# Shaping a minibinder against a RiboL-PSP-HEPN protein

The starting design is a 77-residue helical minibinder that rests mainly on its second and third helices. Its target is a RiboL-PSP-HEPN domain-containing protein from Burkholderiales, possibly just one domain of it.

Target: MTDQEIYNLYLAQSENVRALLKAIDGVVRDINHQIRKGDDFQVSIKTKMLALTYSAWSEAQFVQILYTPNSFSSSEIKKISEEKERQGIARGWRCMLTLASQKIENDEVKKIISQRLTALINLVKIYIEQPATIRNKIAHGQWVRALNSKNTRENARLSSALASLDPVFIEKMVKVHQCLGRIVRDLVQSPKNGFDSWYKKNIENLERYLEDTKDWNLASKTAVLIRKPITRKP

Starting binder: MSESLLSSAPGMSDEESFREFKRIAEEFGLNAGRLINLVNAKIQGEDMLPSSDPEIRERLLKAYRRFLEVRERYRRR

Here is the predicted structure of the unmutated complex.
């Protein structure tokens, strides 16, 4: 694949990423509206719409990051793509993070990169890998009751997970995915300047965000939103 | 004044924009992908985190402004 072809694909995927992020924002606003109306069924249904829109956005951003111009070689792109196709997007992310970390030329960063990579891979596990099963059920029309992998019985555990799917957690998944993308791009675009305080700052900012929001969920968001003055309209 | 890389403003094909990004990045001693990503982030209205190195950050911002001037010249031709 030529550098020009990679650039053209990057531009195309950037348009998809922008459109899908706007769609995510729109679905979140719709969910907030339904929360204020007390319409629990619509909150649940629109949360599945949010999960689908997030899934599409996540796939688009992965490809956008992969085709960042002058960053990954054609052989690296092929390796990352093959891991993703063979074992799913979480394995693609692990491969991409590993290859990006290997580009660092700064000796100070090399001393700590293994520790940082382990932490990033754990974020992939929690925010990308673990949610994938529910996302796949939703994509196949199992929004209320989930079936087992062969569709021969209900999977009660997954049906319970569908019922408890939290739109606030999906918003956290967006933030984590965006942070991982920034970290990959920072790593591959600054190999000679290696250790960059903004690389470290991105990790620390994400960790602070996750700690500050650890108790933020649909229930606490609902409590905040329903305290606002009610405008009675037909 | 941020503008879309893929703005409807006339003047630049994908091939022309890539050539200009590479030329400008080389002039400023920068990775072209970094300049392209900065322009794209400006389109999205993201707070792009350029390099923590003040010299690299300054060069990136100068290169960004040069690209806007080049894009404007293409639009006027």
């Amino acid at each position: 694949m030529t550098d020009q072809e990679i650039y053209n694909l990057y531009l195309a995927q950037s348009e998809n990423v922008r459109a899908l992020l706007k769609a995510i924002d729109g679905v979140v606003r719709d969910i907030n509206h339904q929360i204020r109306k007390g319409d629990d069924f619509q909150v649940s249904i629109k949360t599945k719409m949010l999960a689908l829109t997030y899934s599409a956005w996540s796939e688009a951003q992965f490809v956008q990051i992969l085709y960042t111009p002058n960053s990954f070689s054609s052989s690296e792109i092929k390796k990352i793509s093959e891991e993703k196709e063979r074992q799913g997007i979480a394995r693609g992310w692990r491969c991409m993070l590993t290859l990006a970390s290997q580009k660092i030329e700064n000796d100070e960063v090399k001393k700590i990169i293994s520790q940082r990579l382990t932490a990033l891979i754990n974020l992939v596990k929690i925010y990308i890998e673990q949610p994938a099963t529910i996302r796949n059920k939703i994509a196949h029309g199992q929004w209320v009751r989930a079936l087992n992998s062969k569709n021969t019985r209900e999977n009660a555990r997954l049906s319970s997970a569908l019922a408890s799917l939290d739109p606030v957690f999906i918003e956290k998944m967006v933030k984590v995915h965006q942070c991982l993308g920034r970290i990959v791009r920072d790593l591959v675009q600054s190999p000679k300047n290696g250790f960059d305080s903004w690389y470290k700052k991105n990790i620390e900012n994400l960790e602070r965000y996750l700690e500050d929001t650890k108790d933020w969920n649909l229930a606490s968001k609902t409590a905040v939103l329903i305290r606002k003055p009610i405008t009675r309209k037909p | 004044m941020s503008e879309s890389l893929l703005s409807s403003a006339p003047g630049m094909s994908d091939e022309e924009s890539f050539r200009e990004f590479k030329r400008i990045a080389e002039e400023f001693g920068l990775n072209a992908g970094r300049l392209i990503n900065l322009v794209n982030a400006k389109i999205q209205g993201e707070d792009m985190l350029p390099s923590s190195d003040p010299e690299i950050r300054e060069r990136l911002l100068k290169a960004y402004r040069r690209f806007l001037e080049v894009r404007e010249r293409y639009r006027r031709r």

Binder Phe18, Phe21 and Ile36 gather around target Tyr7. Helix 3 also reaches target Tyr10, Arg18, Gln189 and Ser190, and the following loop lies against target Trp198.

All structures and binding outcomes here are predictions, with no experiment behind them. Each round makes substitutions in the incumbent, the best binder so far, and is compared with it.

## The helices and their flanking loops

Round 1. What happens with F21I and I43H?

Prediction: the variant scores below the incumbent. His43 keeps the contact with target Arg18, but Ile21 only grazes target Tyr7. Losing an aromatic neighbour for that ring may be the cost.

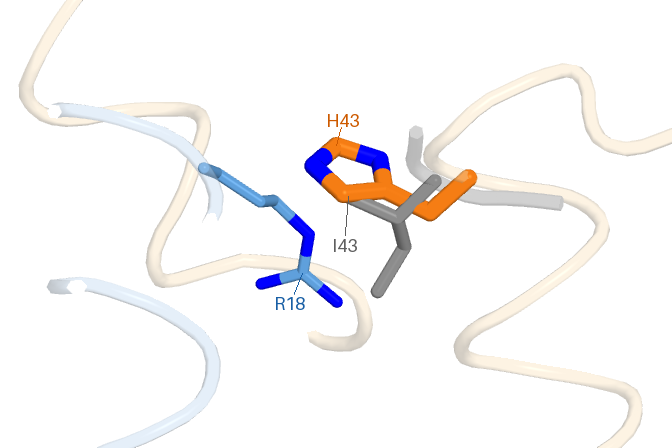
I43H beside target Arg18, with the old side chain gray, the new one orange and target residues blue. The close-ups each come from a single predicted structure, whose polar contacts are dashed; a bond that most other predictions lack is treated as absent in the text.

Round 2. How do L6F and I43L fare?

Prediction: binding is about unchanged, and the incumbent stays. In helix 1, Phe6 gives up target Leu11 and merely brushes Glu15, while Leu43 lets go of target Arg18. Neither original contact seems essential.

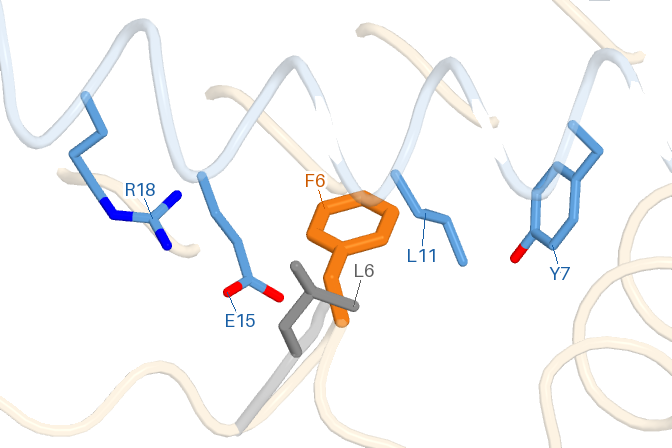
L6F with target Tyr7, Leu11, Glu15 and Arg18.

Round 3. What if helix 3 takes R34Y and N40Y?

Prediction: the model finds binding less likely. Arg34 loses its hydrogen bond to target Ser190, and Asn40 its bonds to target Tyr10, Ser14 and Arg18. The tyrosines lean on target Gln189 and Ser14, apparently a poor exchange.

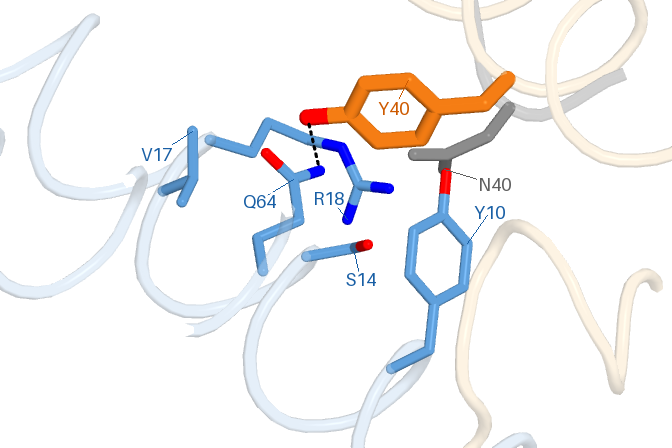
N40Y with target Tyr10, Ser14 and Arg18.

Round 4. What about N31K with I36A?

Prediction: the variant scores far below the incumbent, and the model cannot place it reliably. Asn31 had bonded to the backbone of target Asn70, and Ile36 had nestled against target Tyr7, Tyr10 and Pro69. Alanine may leave that hydrophobic patch underfilled, though either substitution could be responsible.

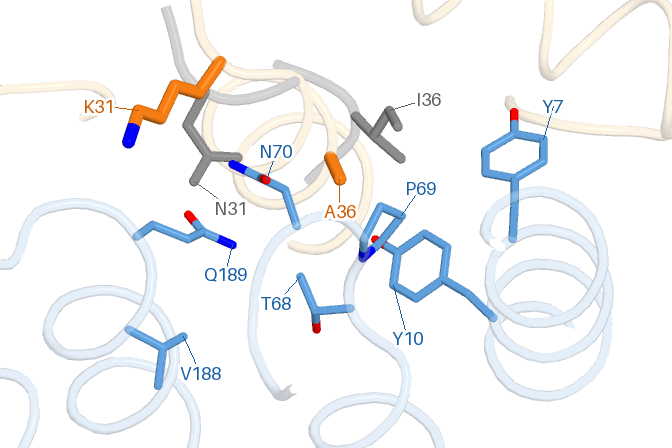
I36A and N31K with target Tyr7, Tyr10, Pro69 and Asn70.

Round 5. Where do F21Y and S52T lead?

Prediction: the pair binds better in the model and becomes the incumbent. Tyr21 keeps a ring against target Tyr7, while Thr52 touches target Ser197 without serine's hydrogen bond. Binder Leu6 and Asp14 gain contacts with target Ala19 and Asn8, and binder Asn40 loses its bond to target Ser14. These mixed changes give no clear cause.

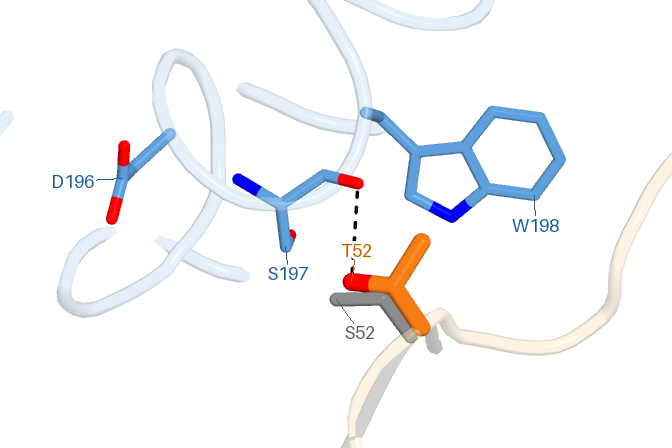
S52T with target Ser197 and Trp198.

Round 6. What follows from I36L and I43T?

Prediction: binding is far less likely, with no dependable placement. Leu36 is as hydrophobic as isoleucine but branches differently, so the patch at target Tyr7, Tyr10 and Pro69 may be selective about shape. Thr43, replacing a contact with target Arg18, could also contribute.

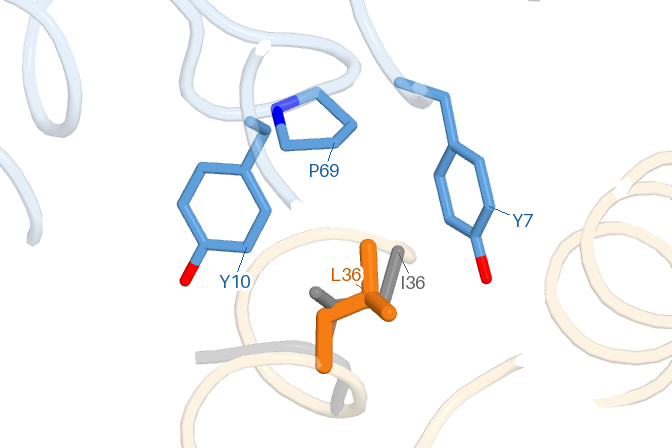
I36L with target Tyr7, Tyr10 and Pro69.

Round 7. How does the binder take I43A and E46N?

Prediction: it scores below the incumbent. Ala43 scarcely reaches target Arg18, and neutral Asn46 forfeits the salt bridge that Glu46 makes with target Arg182. The loop also loses contacts with target Ser197 and Trp198, so the charge may help hold it down.

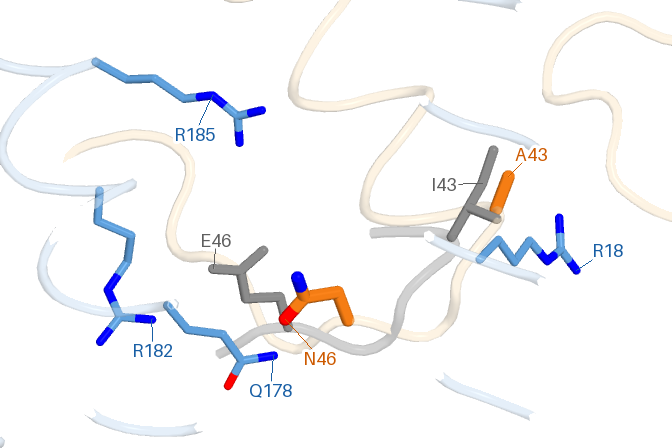
E46N and I43A with target Arg18, Arg182 and Arg185.

## Around target Asn8, Tyr7 and Trp198

Round 8. What do D14N and I56L bring?

Prediction: the variant scores above the incumbent and replaces it. Asp14 rested against target Asn8 and Leu11. Asn14 leaves Leu11 but hydrogen-bonds to Asn8, its amide able to donate as well as accept. That is a plausible cause, though position 56, away from the target in helix 4, might act through the fold.

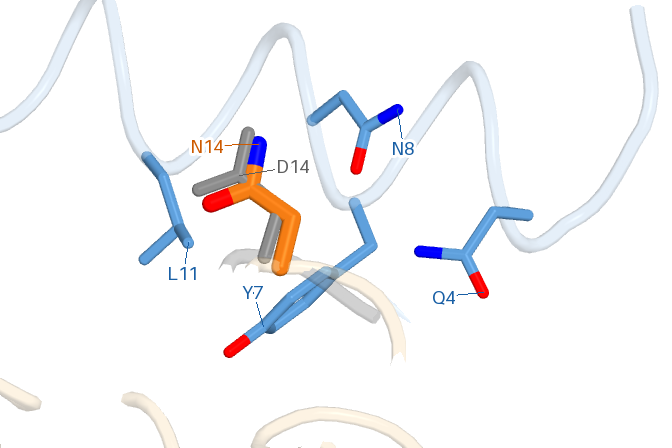
D14N with target Asn8 and Leu11.

Round 9. Do N31D and L49I matter?

Prediction: the score hardly moves, and neither is kept. Asp31 turns a faint contact with target Asn70 into a hydrogen bond. Ile49 loses target Lys201 but stays against Trp198, adding a backbone hydrogen bond. New bonds need not improve a design.

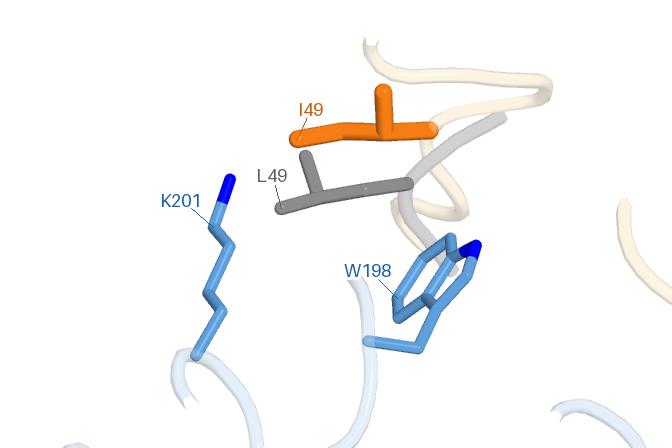
L49I with target Trp198 and Lys201.

Round 10. What comes of I36M and N37D?

Prediction: the variant binds far worse in the model, which finds no trustworthy arrangement. Flexible methionine may fit the Ile36 site poorly, and aspartate puts a charge where Asn37 bonded to target Tyr10 and Gln189. Their effects cannot be separated.

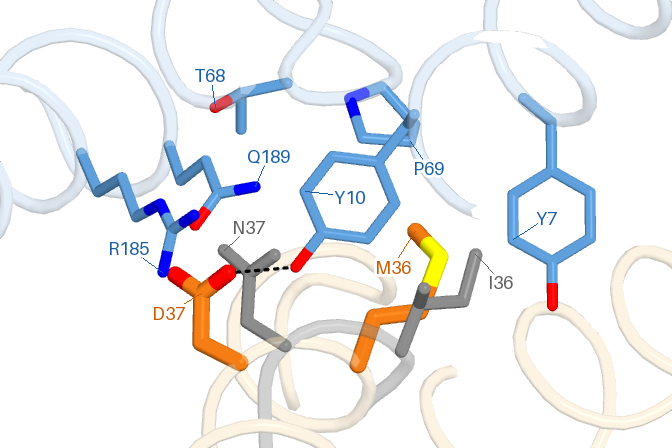
N37D and I36M with target Tyr7, Tyr10, Pro69 and Gln189.

Round 11. How about Y21Q and L49Q?

Prediction: binding becomes less likely. Gln21 trades ring packing against target Tyr7 for a hydrogen bond, and Gln49 leaves target Trp198 and Lys201. The binder moves, and its Ser17 loses a bond to target Tyr7. As with Ile21, the missing ring is a suspect.

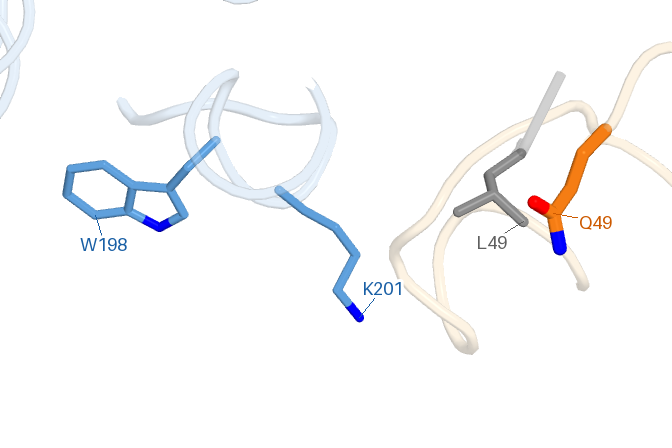
L49Q with target Trp198 and Lys201.

Round 12. What is the effect of F18I and N37E?

Prediction: the score falls far below the incumbent's, leaving the complex uncertain. Phe18 had spanned target Asp3, Gln4 and Tyr7, a surface isoleucine may be too small to cover. Glu37 also brings a charge beside target Tyr10.

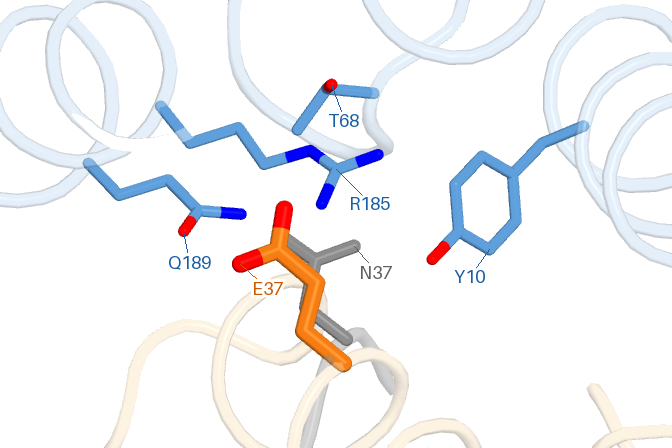
N37E with target Tyr10, Arg185 and Gln189.

## Helix 1 and the central face

Round 13. What do E3N and L49K do?

Prediction: binding stays roughly level, and the incumbent remains. Asn3 drops a marginal contact with target Glu15. Lys49 loses target Lys201 but still lies against Trp198, presumably through its hydrocarbon stem.

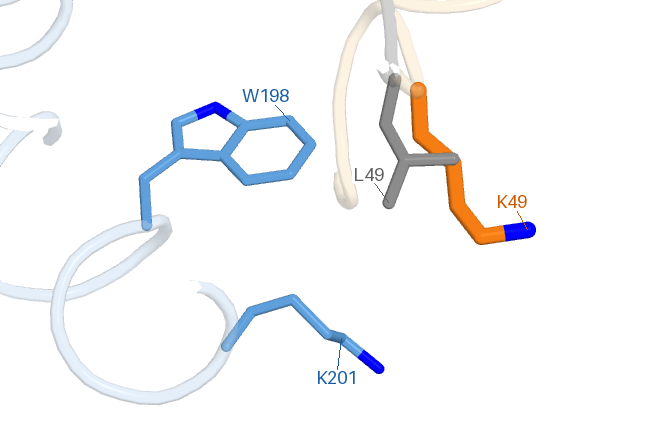
L49K with target Trp198 and Lys201.

Round 14. How does L6F fare alongside G33A?

Prediction: the variant scores below the incumbent. Phe6 extends leucine's contacts to target Lys22, and Ala33 adds target Pro69 while keeping its backbone bond to Gln189. The contacts do not explain the drop. Since L6F was tolerated in round 2, crowding by the methyl at 33 is one possibility.

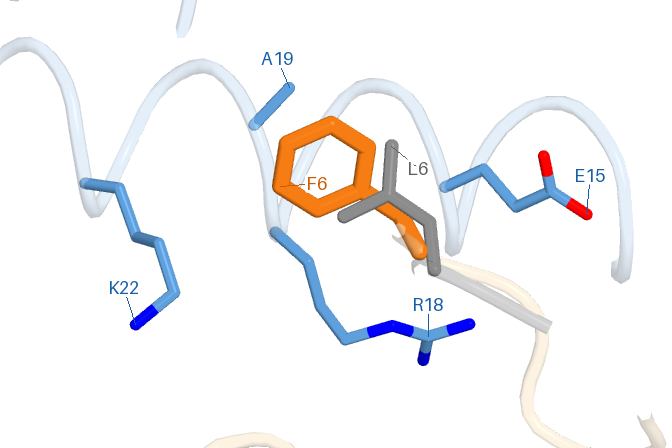
L6F with target Glu15, Arg18, Ala19 and Lys22.

Round 15. What happens with F18R and I43V?

Prediction: binding is far less likely, and no convincing complex emerges. Valine shortens the side chain facing target Arg18. Arg18 of the binder might seem suited to target Asp3, but it removes the ring against target Tyr7, perhaps the greater loss.

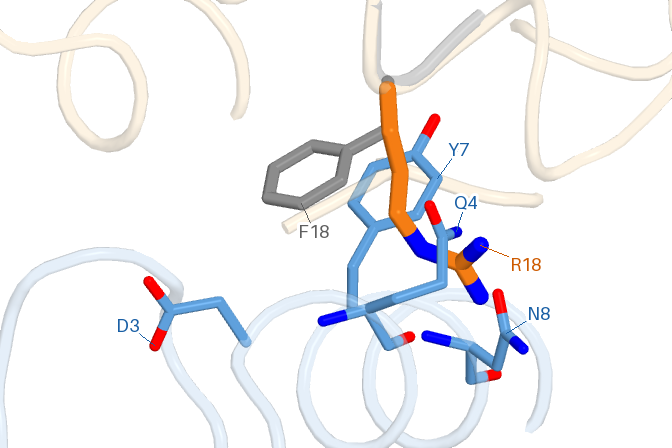
F18R, laid onto the earlier design's pose, with target Asp3, Gln4 and Tyr7.

## Helix 3 beside target Gln189

Round 16. Where do N37V and T52S leave the design?

Prediction: it scores above the incumbent and takes over. Val37 exchanges hydrogen bonds to target Tyr10 and Gln189 for packing against Arg185 and Gln189, whose stems can suit a small nonpolar group. Position 52 returns to serine and still only skims target Ser197 and Trp198, making valine the likelier cause.

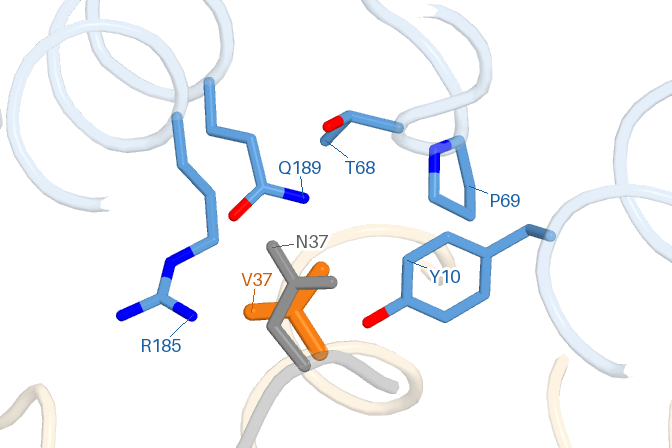
N37V with target Tyr10, Arg185 and Gln189.

Round 17. What about V37D with I43K?

Prediction: the variant binds far worse in the model. Asp37 bonds to target Tyr10 and forms a salt bridge with Arg185, yet the binder shifts and its Gly33 loses a backbone bond to target Asn70. Lys43 leaves target Arg18, possibly repelled. The salt bridge may not repay the cost of partly burying a charge.

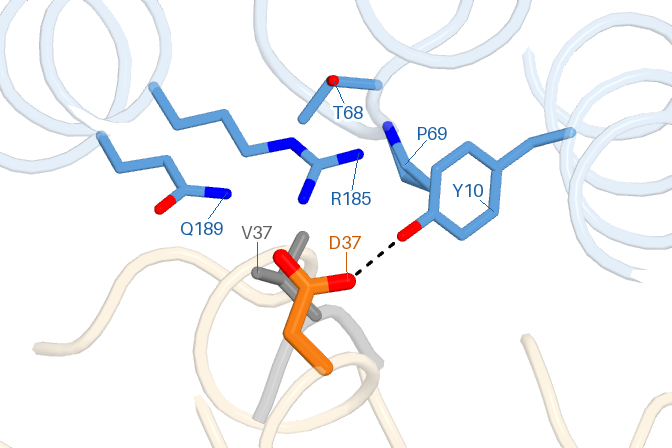
V37D with target Tyr10, Arg185 and Gln189.

Round 18. How do S2Y and R34Y fare?

Prediction: they score far below the incumbent. Position 2 stays clear of the target. Tyr34 touches target Gln189 but again loses the bond to Ser190, and binder Gly33 loses its bond to target Asn70. Together with round 3, this suggests that Arg34 helps seat helix 3.

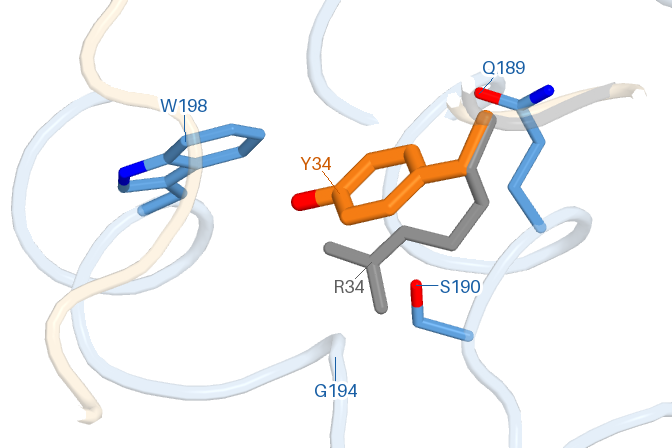
R34Y with target Gln189 and Ser190.

## The whole interface

The best design comes from round 16 and carries D14N, F21Y, N37V and I56L. It is predicted to bind far better than the start, with a confidently modelled interface.

Final binder: MSESLLSSAPGMSNEESFREYKRIAEEFGLNAGRLIVLVNAKIQGEDMLPSSDPELRERLLKAYRRFLEVRERYRRR

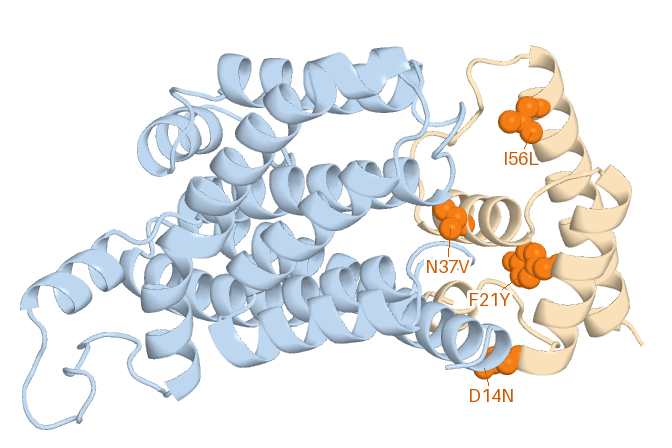
The final complex, with the target pale blue, the binder pale orange and side chains that differ from the start as orange spheres.

Because substitutions came in pairs, each preference is an inference. The predictions favor aromatic rings at binder positions 18 and 21 around target Tyr7, and isoleucine at 36 against target Tyr7, Tyr10 and Pro69. Along helix 3 they favor glycine at 33, arginine at 34 for target Ser190, compact valine at 37 against target Arg185 and Gln189, and asparagine at 40 for target Arg18.

At the edges, they favor an amide at 14 for target Asn8 and glutamate at 46, which finally pairs with target Arg185. Isoleucine remains the choice at 43, although leucine seems tolerated, and position 49 allows some variety while it stays against target Trp198.

The predictions argue against removing the rings, reshaping Ile36, placing an acid at 37, or swapping the hydrogen bonds at 34 and 40 for aromatic bulk.